Scientist: The target is a bacterial peptidyl-prolyl cis-trans isomerase: MRTAQSGDIVFIHYIGTLDNGRIFDSTTDEAPLRFTIGKNEIFPALERQIIGMRPGEARNILIAAADAYGPRRAENMLTLGRDSFPADRPISVGQKLRLEFNGSAERVMLVVEVTDAHVVLDGNHPLAGCDLTFALRLDGIENA

The starting nanobody, numbered sequentially along its chain, is: EVQLVESGGGLVQAGGSLRLSCVASGIDIEFYTIAWYRQPPGNERDWVATIRFTGPSYADSVKGRFTVSRDNAKNTLYLQMNSLEPEDTATYYCWDKYIDIWGQGTLVTVSS

Co-folded model of the target and the binder:
């Protein structure tokens, strides 16, 4: 029985959930996800768990935040004085703002706190800090 | 507060091309998995394409003819439809899998 190995093109289905049970992604009503093992097309930790699987095999795979989108990082947070923003434009929590940094293209950041003096912005991935669970089935291996 | 708005639909001859847009507000599309679906007249919605962190994926019926892409600066997802056929006639929707929000749709009619 052939098992998935590095260099193989494989087909998978999965349902991805957070620790609170919320689904963050699934392939349920789609074609299987096709990728080549060893090409960094998916999280390396998830890829390692697929190596050795047989076609038709299913697994529940936990990917810790460090191996997924990473921890939430303080350097991705920014606190600006309220006077850095136009006085006539309201700023509210949940708003996305485009900011230009020296020598860099614009970044989109999420407003997470607003006070009379400050606005706190978050540039972390929405799933940073989250462990991810994949209920995954290997549908097949396409030899390459 | 989170909205997806499709546009770019219209009437096109068979063999022609159209580019659909899905403009998002209230989320940053770079970080979300968003899919295109279509609903032919009198039928259920069918999956067309999804863009996620692994890149795009396509239904067999559109593979090679349709390309999904995104412009993060404009917070917009695109569906480039080439070599259109009458069976591509449908209302096209974008859908965010994480938030479970659908757009209002844009009608594409392909005449023979």
């Amino acid at each position: 029985m052939r098992t998935a190995q590095s260099g193989d093109i494989v087909f998978i289905h999965y349902i991805g959930t957070l620790d609170n049970g919320r689904i963050f992604d699934s392939t349920t009503d789609e074609a299987p996800l096709r990728f080549t093992i060893g090409k960094n097309e998916i999280f390396p930790a998830l890829e390692r768990q697929i190596i050795g699987m047989r076609p038709g095999e299913a697994r529940n795979i936990l990917i810790a935040a460090a191996d997924a989108y990473g921890p939430r990082r303080a350097e991705n947070m920014l606190t600006l004085g309220r006077d850095s923003f136009p006085a006539d434009r309201p700023i509210s929590v949940g708003q996305k703002l485009r900011l230009e940094f020296n020598g860099s293209a614009e970044r989109v950041m999420l407003v997470v706190e607003v006070t009379d003096a400050h606005v706190v912005l978050d540039g972390n991935h929405p799933l940073a800090g989250c462990d991810l669970t994949f209920a995954l089935r290997l549908d097949g291996i396409e030899n390459a | 507060e989170v909205q997806l708005v499709e546009s770019g639909g219209g009437l096109v001859q068979a063999g022609g091309s159209l580019r659909l847009s899905c403009v998002a507000s209230g989320i940053d599309i770079e970080f979300y998995t968003i899919a295109w679906y279509r609903q032919p007249p009198g039928n259920e919605r069918d999956w067309v394409a999804t863009i996620r962190f692994t890149g795009p994926s396509y239904a067999d019926s559109v593979k090679g003819r349709f390309t999904v892409s995104r412009d993060n600066a404009k917070n917009t997802l695109y569906l480039q439809m080439n070599s259109l056929e009458p069976e591509d006639t449908a209302t096209y929707y974008c859908w965010d899998k994480y938030i479970d929000i659908w757009g209002q749709g844009t009608l594409v009619t392909v005449s023979s």

Colleague: All structures here are computed rather than measured, as is every verdict on whether binding rises, falls or holds.

Scientist: Is S57->T/Y98->L/I99->L predicted to bind more strongly than the starting design, or more weakly?

Colleague: More strongly, and it becomes the baseline. In CDR3, L98 gives up tyrosine's side-chain contacts with target R22 but keeps the backbone hydrogen bond and still packs against target F24 and L127, nonpolar partners that suit leucine. L99 makes no lasting contact, and T57 in CDR2 only grazes the target. The contacts don't show which replacement helps.

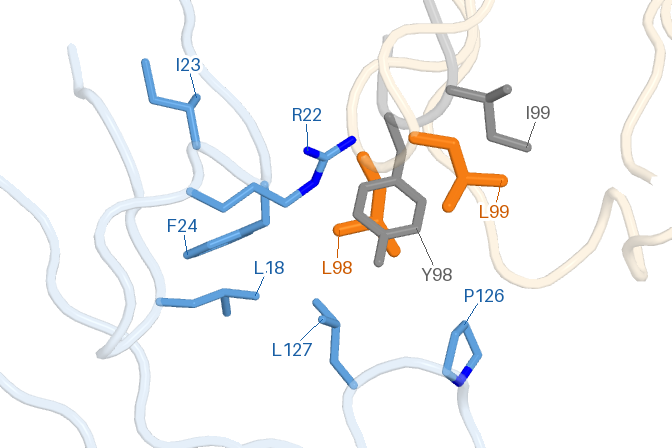
Y98->L and I99->L near target R22, F24 and L127, with old side chains gray, new ones orange and target residues blue. Only one of the repeated predictions is pictured each time, with dashes for its possible hydrogen bonds; only those that persist from model to model count as bonds in the text.

Scientist: Does T33->I in CDR1 improve recognition of the target?

Colleague: No, predicted recognition worsens, so the baseline stays. Threonine only brushes target D25, whereas isoleucine packs against it, and binder K97 gains a salt bridge to that aspartate. Those added contacts don't explain the loss.

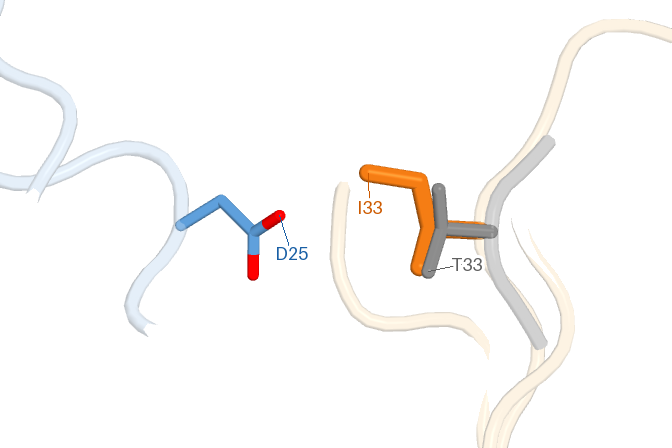
T33->I beside target D25, with the old binder laid onto the new pose.

Scientist: Would G55->V in CDR2 hurt the binder's grip?

Colleague: No, it is expected to improve it greatly, and this is the new baseline. Glycine has no stable contact, while valine rests against target L33 and E41. The pose shifts, bringing binder Y32 against target H125 and binder R52 against target D25 and T27, though some other contacts go. Valine's small, branched side chain probably covers surface that glycine leaves bare.

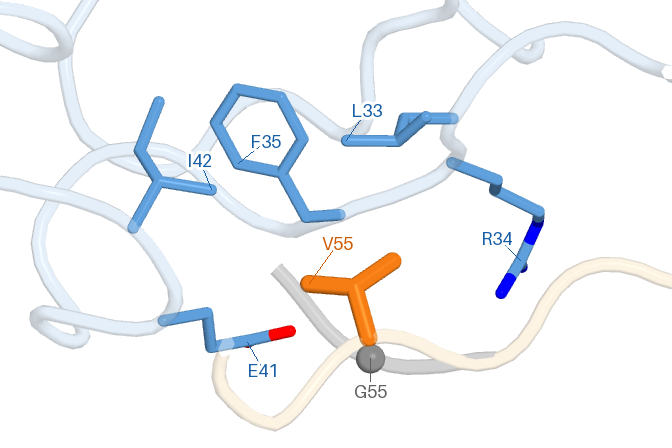
G55->V near target L33, F35 and E41, with the old binder laid onto the new pose.

Scientist: Which describes Y32->F/T33->D/R52->K, a stronger binder or a weaker one?

Colleague: A weaker one, by prediction, so it is dropped. F32 preserves tyrosine's packing on target H125 and P126. In CDR2, K52 keeps arginine's salt bridges to target D25 and E30, though it no longer packs on D25. Binder D33 puts a negative charge beside that same aspartate. Repulsion is a plausible cause, but it isn't tested separately.

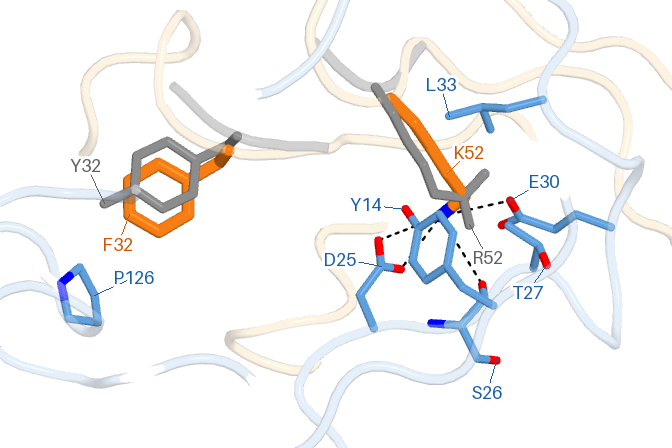
R52->K and Y32->F with target D25, S26, E30 and P126.

Scientist: Does F31->L in CDR1 give better recognition?

Colleague: No, computed recognition is about the same, and the baseline stands. Both residues hydrogen-bond to target H125 through their backbone, which needs no particular side chain. Leucine adds packing on that histidine, without evident benefit.

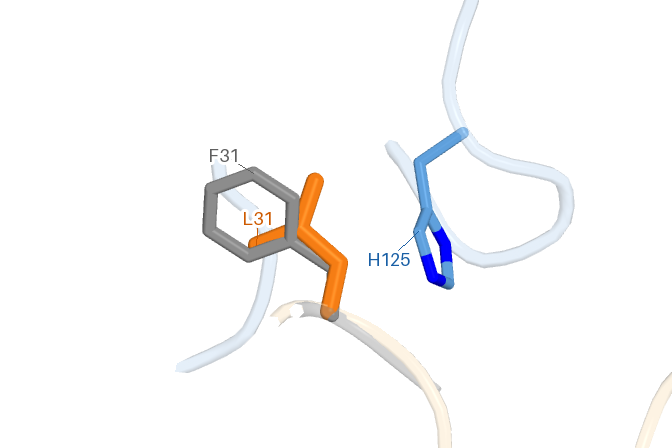
F31->L beside target H125.

Scientist: Would F53->L/T57->R/K97->R loosen the hold on the target?

Colleague: Yes, predicted binding weakens sharply, and we keep the baseline. There, binder F53 packs on target I42 and F43, binder T57 lies against target L33, and binder K97 forms salt bridges with target D25 and E30. The variant has no reliable modelled pose, so its contacts can't be read. A smaller side chain at 53 or bulkier ones at 57 and 97 might each spoil the fit.

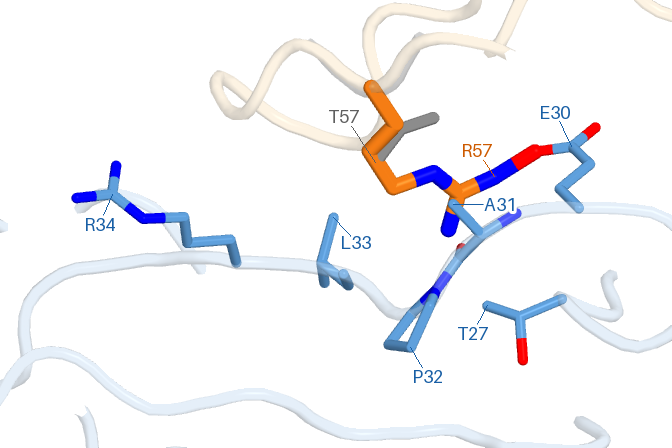
T57->R with target E30, A31 and L33.

Scientist: Is Y58->E, in CDR2, a stronger or a weaker binder?

Colleague: Neither; it is modelled as roughly equivalent and isn't adopted. Tyrosine and glutamate alike only skim target A31, so there seems little to gain or lose.

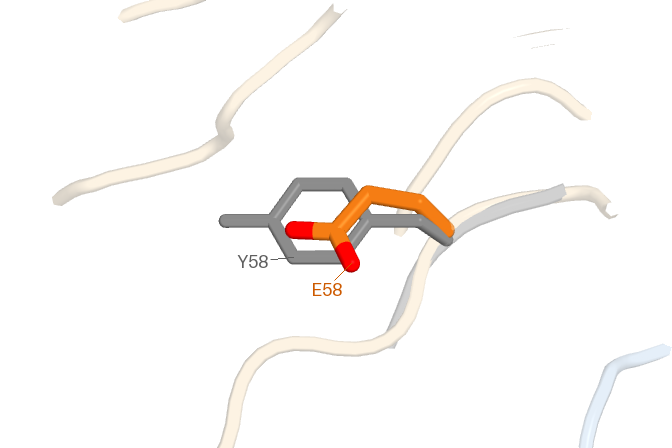
Y58->E, with no target residue close enough to be drawn.

Scientist: Does the opposite charge, Y58->R, improve recognition?

Colleague: No, recognition is essentially unaffected in the prediction, leaving the baseline in place. Arginine also just grazes target A31. Tolerance of a ring and of either charge suggests this side chain lies outside the working interface.

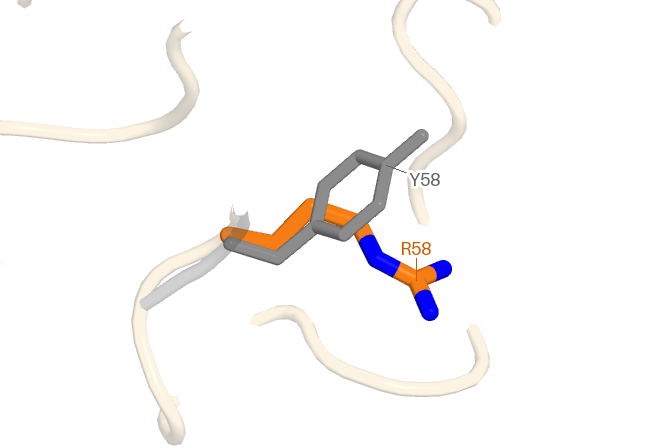
Y58->R, with no target residue near enough to appear.

Scientist: Would V55->G/T57->S/L98->Y, restoring those starting residues, hurt the grip?

Colleague: Yes, the expected grip is far weaker, so the baseline holds. Positions 55 and 57 both lose their packing on target L33, and the pose shifts, pulling binder R52 off that leucine too. Y98 regains contact with target R22 but lacks leucine's contact with target P126. The loss agrees with valine's earlier benefit, although the other reversions may contribute.

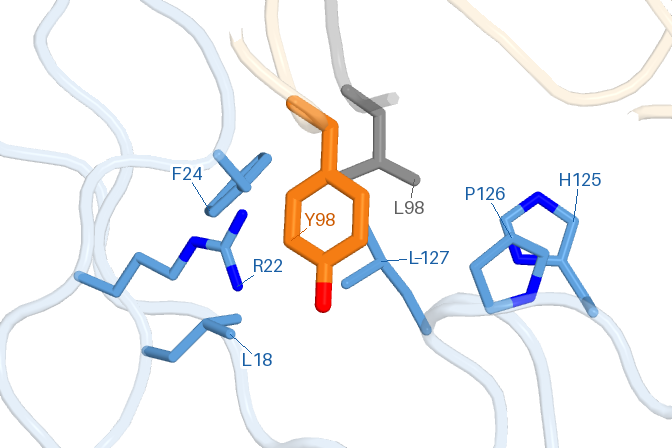
L98->Y among target R22, F24, P126 and L127.

Scientist: And F31->Y/R52->Q/K97->N: stronger or weaker?

Colleague: Weaker in the prediction, and it is set aside. Y31 keeps the backbone bond to target H125. Q52 and N97 both hydrogen-bond to target D25, but being neutral they forfeit the salt bridges to D25 and E30. Binder T50 also loses its hydrogen bond to target E30. I infer that this acidic patch prefers positive partners.

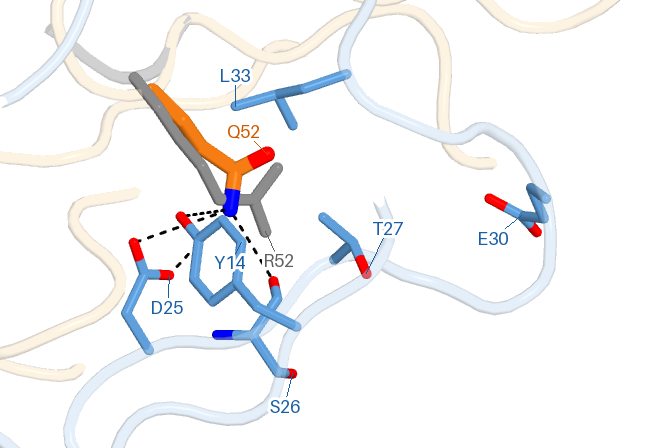
R52->Q near target Y14, D25, S26 and E30.

Scientist: Does F31->H/R52->Y/L98->W enhance recognition?

Colleague: No, computed recognition is much worse, and the baseline is unchanged. H31 packs on target H125 but loses the backbone bond. W98 reaches further than leucine, touching target D25, Y69 and H125. Y52 hydrogen-bonds to target E30 and the S26 backbone, yet cannot replace arginine's salt bridges. Broader aromatic contact may be poor compensation for lost charge pairing, though no replacement is isolated.

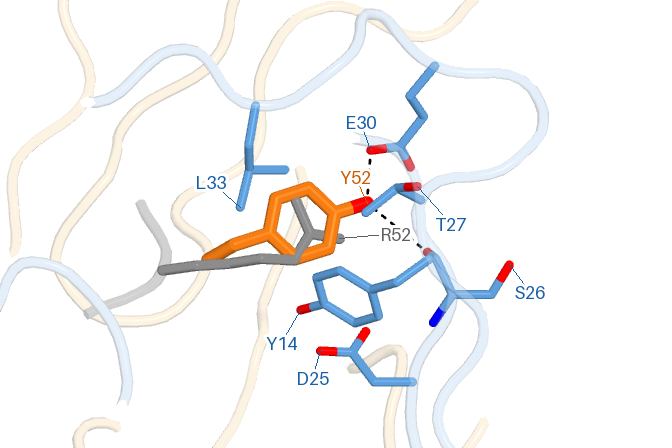
R52->Y near target D25, S26, T27, E30 and L33.

Scientist: Would G26->V/T50->H/V55->P cost the binder its grip?

Colleague: It is predicted to weaken it severely, so we stay with the baseline. There, G26 in CDR1 makes a backbone hydrogen bond with target V108, T50 in CDR2 hydrogen-bonds to target E30, and V55 sits on target L33 and E41. No trustworthy pose emerges for the variant. Replacing glycine or introducing proline could strain the loops, and histidine could crowd E30, but that is conjecture.

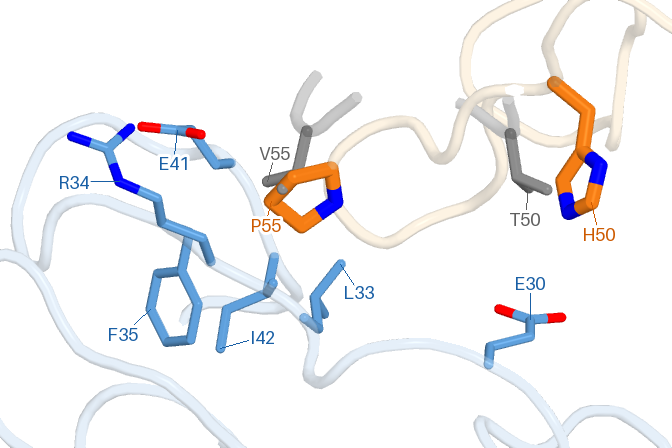
V55->P and T50->H with target E30, L33 and E41.

Scientist: Does T50->G/F53->L/K97->R come out stronger or weaker?

Colleague: Far weaker by computation, and it is discarded. Again the pose is too uncertain to give contacts. Glycine lacks the hydroxyl that binder T50 offers target E30. F53->L and K97->R also appear in an earlier design with an uncertain pose, which casts suspicion on the pair without separating them.

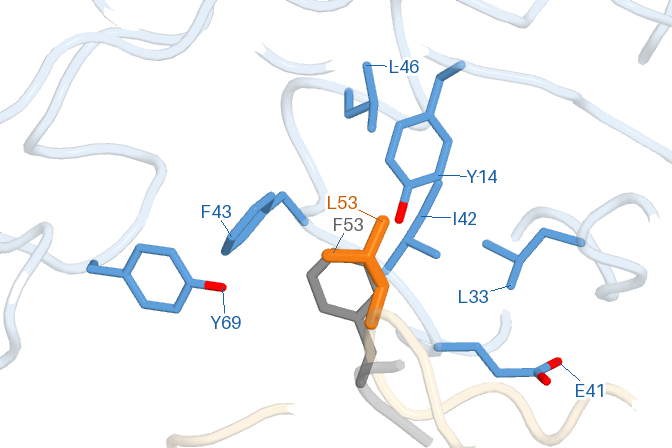
F53->L near target Y14, I42 and F43.

Scientist: Does D28->E/F31->L/T33->I, all in CDR1, improve recognition?

Colleague: Yes, predicted recognition improves, making this the baseline. E28, like the aspartate before it, has no persistent contact. L31 adds packing on target H125, and I33 on target D25. Elsewhere, binder T57 gains a hydrogen bond to target E30, while binder L99 takes over packing on target P126 from L98 and forms a backbone hydrogen bond with target K96. Alone, F31->L is neutral and T33->I is unfavorable on an earlier baseline, so context seems to matter and no single replacement earns the credit.

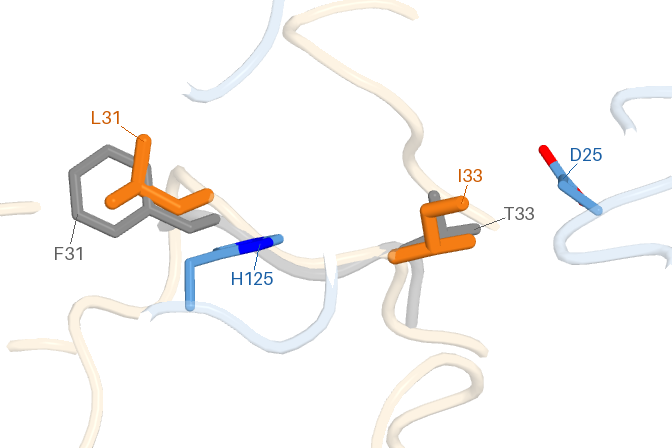
F31->L and T33->I beside target H125 and D25.

Scientist: Would L31->M/Y32->V/Y58->P hurt the grip?

Colleague: Yes, modelled binding weakens, so the baseline remains. M31 leaves target H125 for target F43 and Y69, and V32 loses the ring's packing on target H125 and P126. P58 still only brushes target A31, but neighboring binder T57 loses its hydrogen bond to target E30. Releasing the target's H125 loop is a likely cost, and proline may add to it.

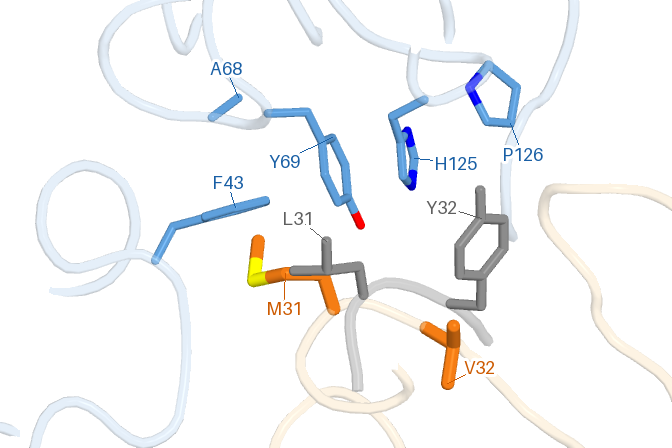
L31->M and Y32->V with target F43, Y69, H125 and P126.

Scientist: Which design is best overall?

Colleague: The one carrying D28->E/F31->L/T33->I/G55->V/S57->T/Y98->L/I99->L. It is predicted to bind far better than the start, with a confidently modelled interface: EVQLVESGGGLVQAGGSLRLSCVASGIEIELYIIAWYRQPPGNERDWVATIRFTVPTYADSVKGRFTVSRDNAKNTLYLQMNSLEPEDTATYYCWDKLLDIWGQGTLVTVSS

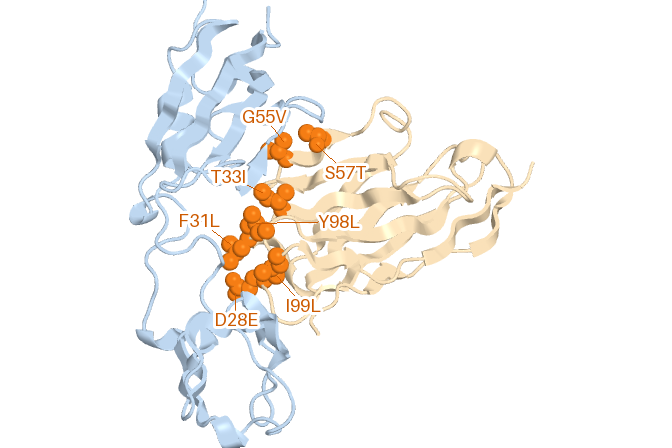
The whole final complex, with the target pale blue, the binder pale orange and side chains that differ from the start as orange spheres.

Scientist: So what does this target want from a binder?

Colleague: The predictions favor positive charge facing target D25 and E30, supplied by binder R52 and K97, with hydroxyls at binder 50 and 57 bonding to E30. They also favor nonpolar cover nearby: valine at binder 55 against target L33 and F35, the clearest single gain, and phenylalanine at 53 against target I42 and F43. Along target H125, P126 and L127, the best design uses a backbone bond from binder 31, an aromatic ring at 32 and leucines at 98 and 99. Binder 58 accepts either charge.

They disfavor glycine at binder 55. With less certainty, since these replacements come in groups, they also disfavor an acid at 33, neutral residues at 52 and 97, a small side chain at 32, proline at 55, and leucine at 53 paired with arginine at 97.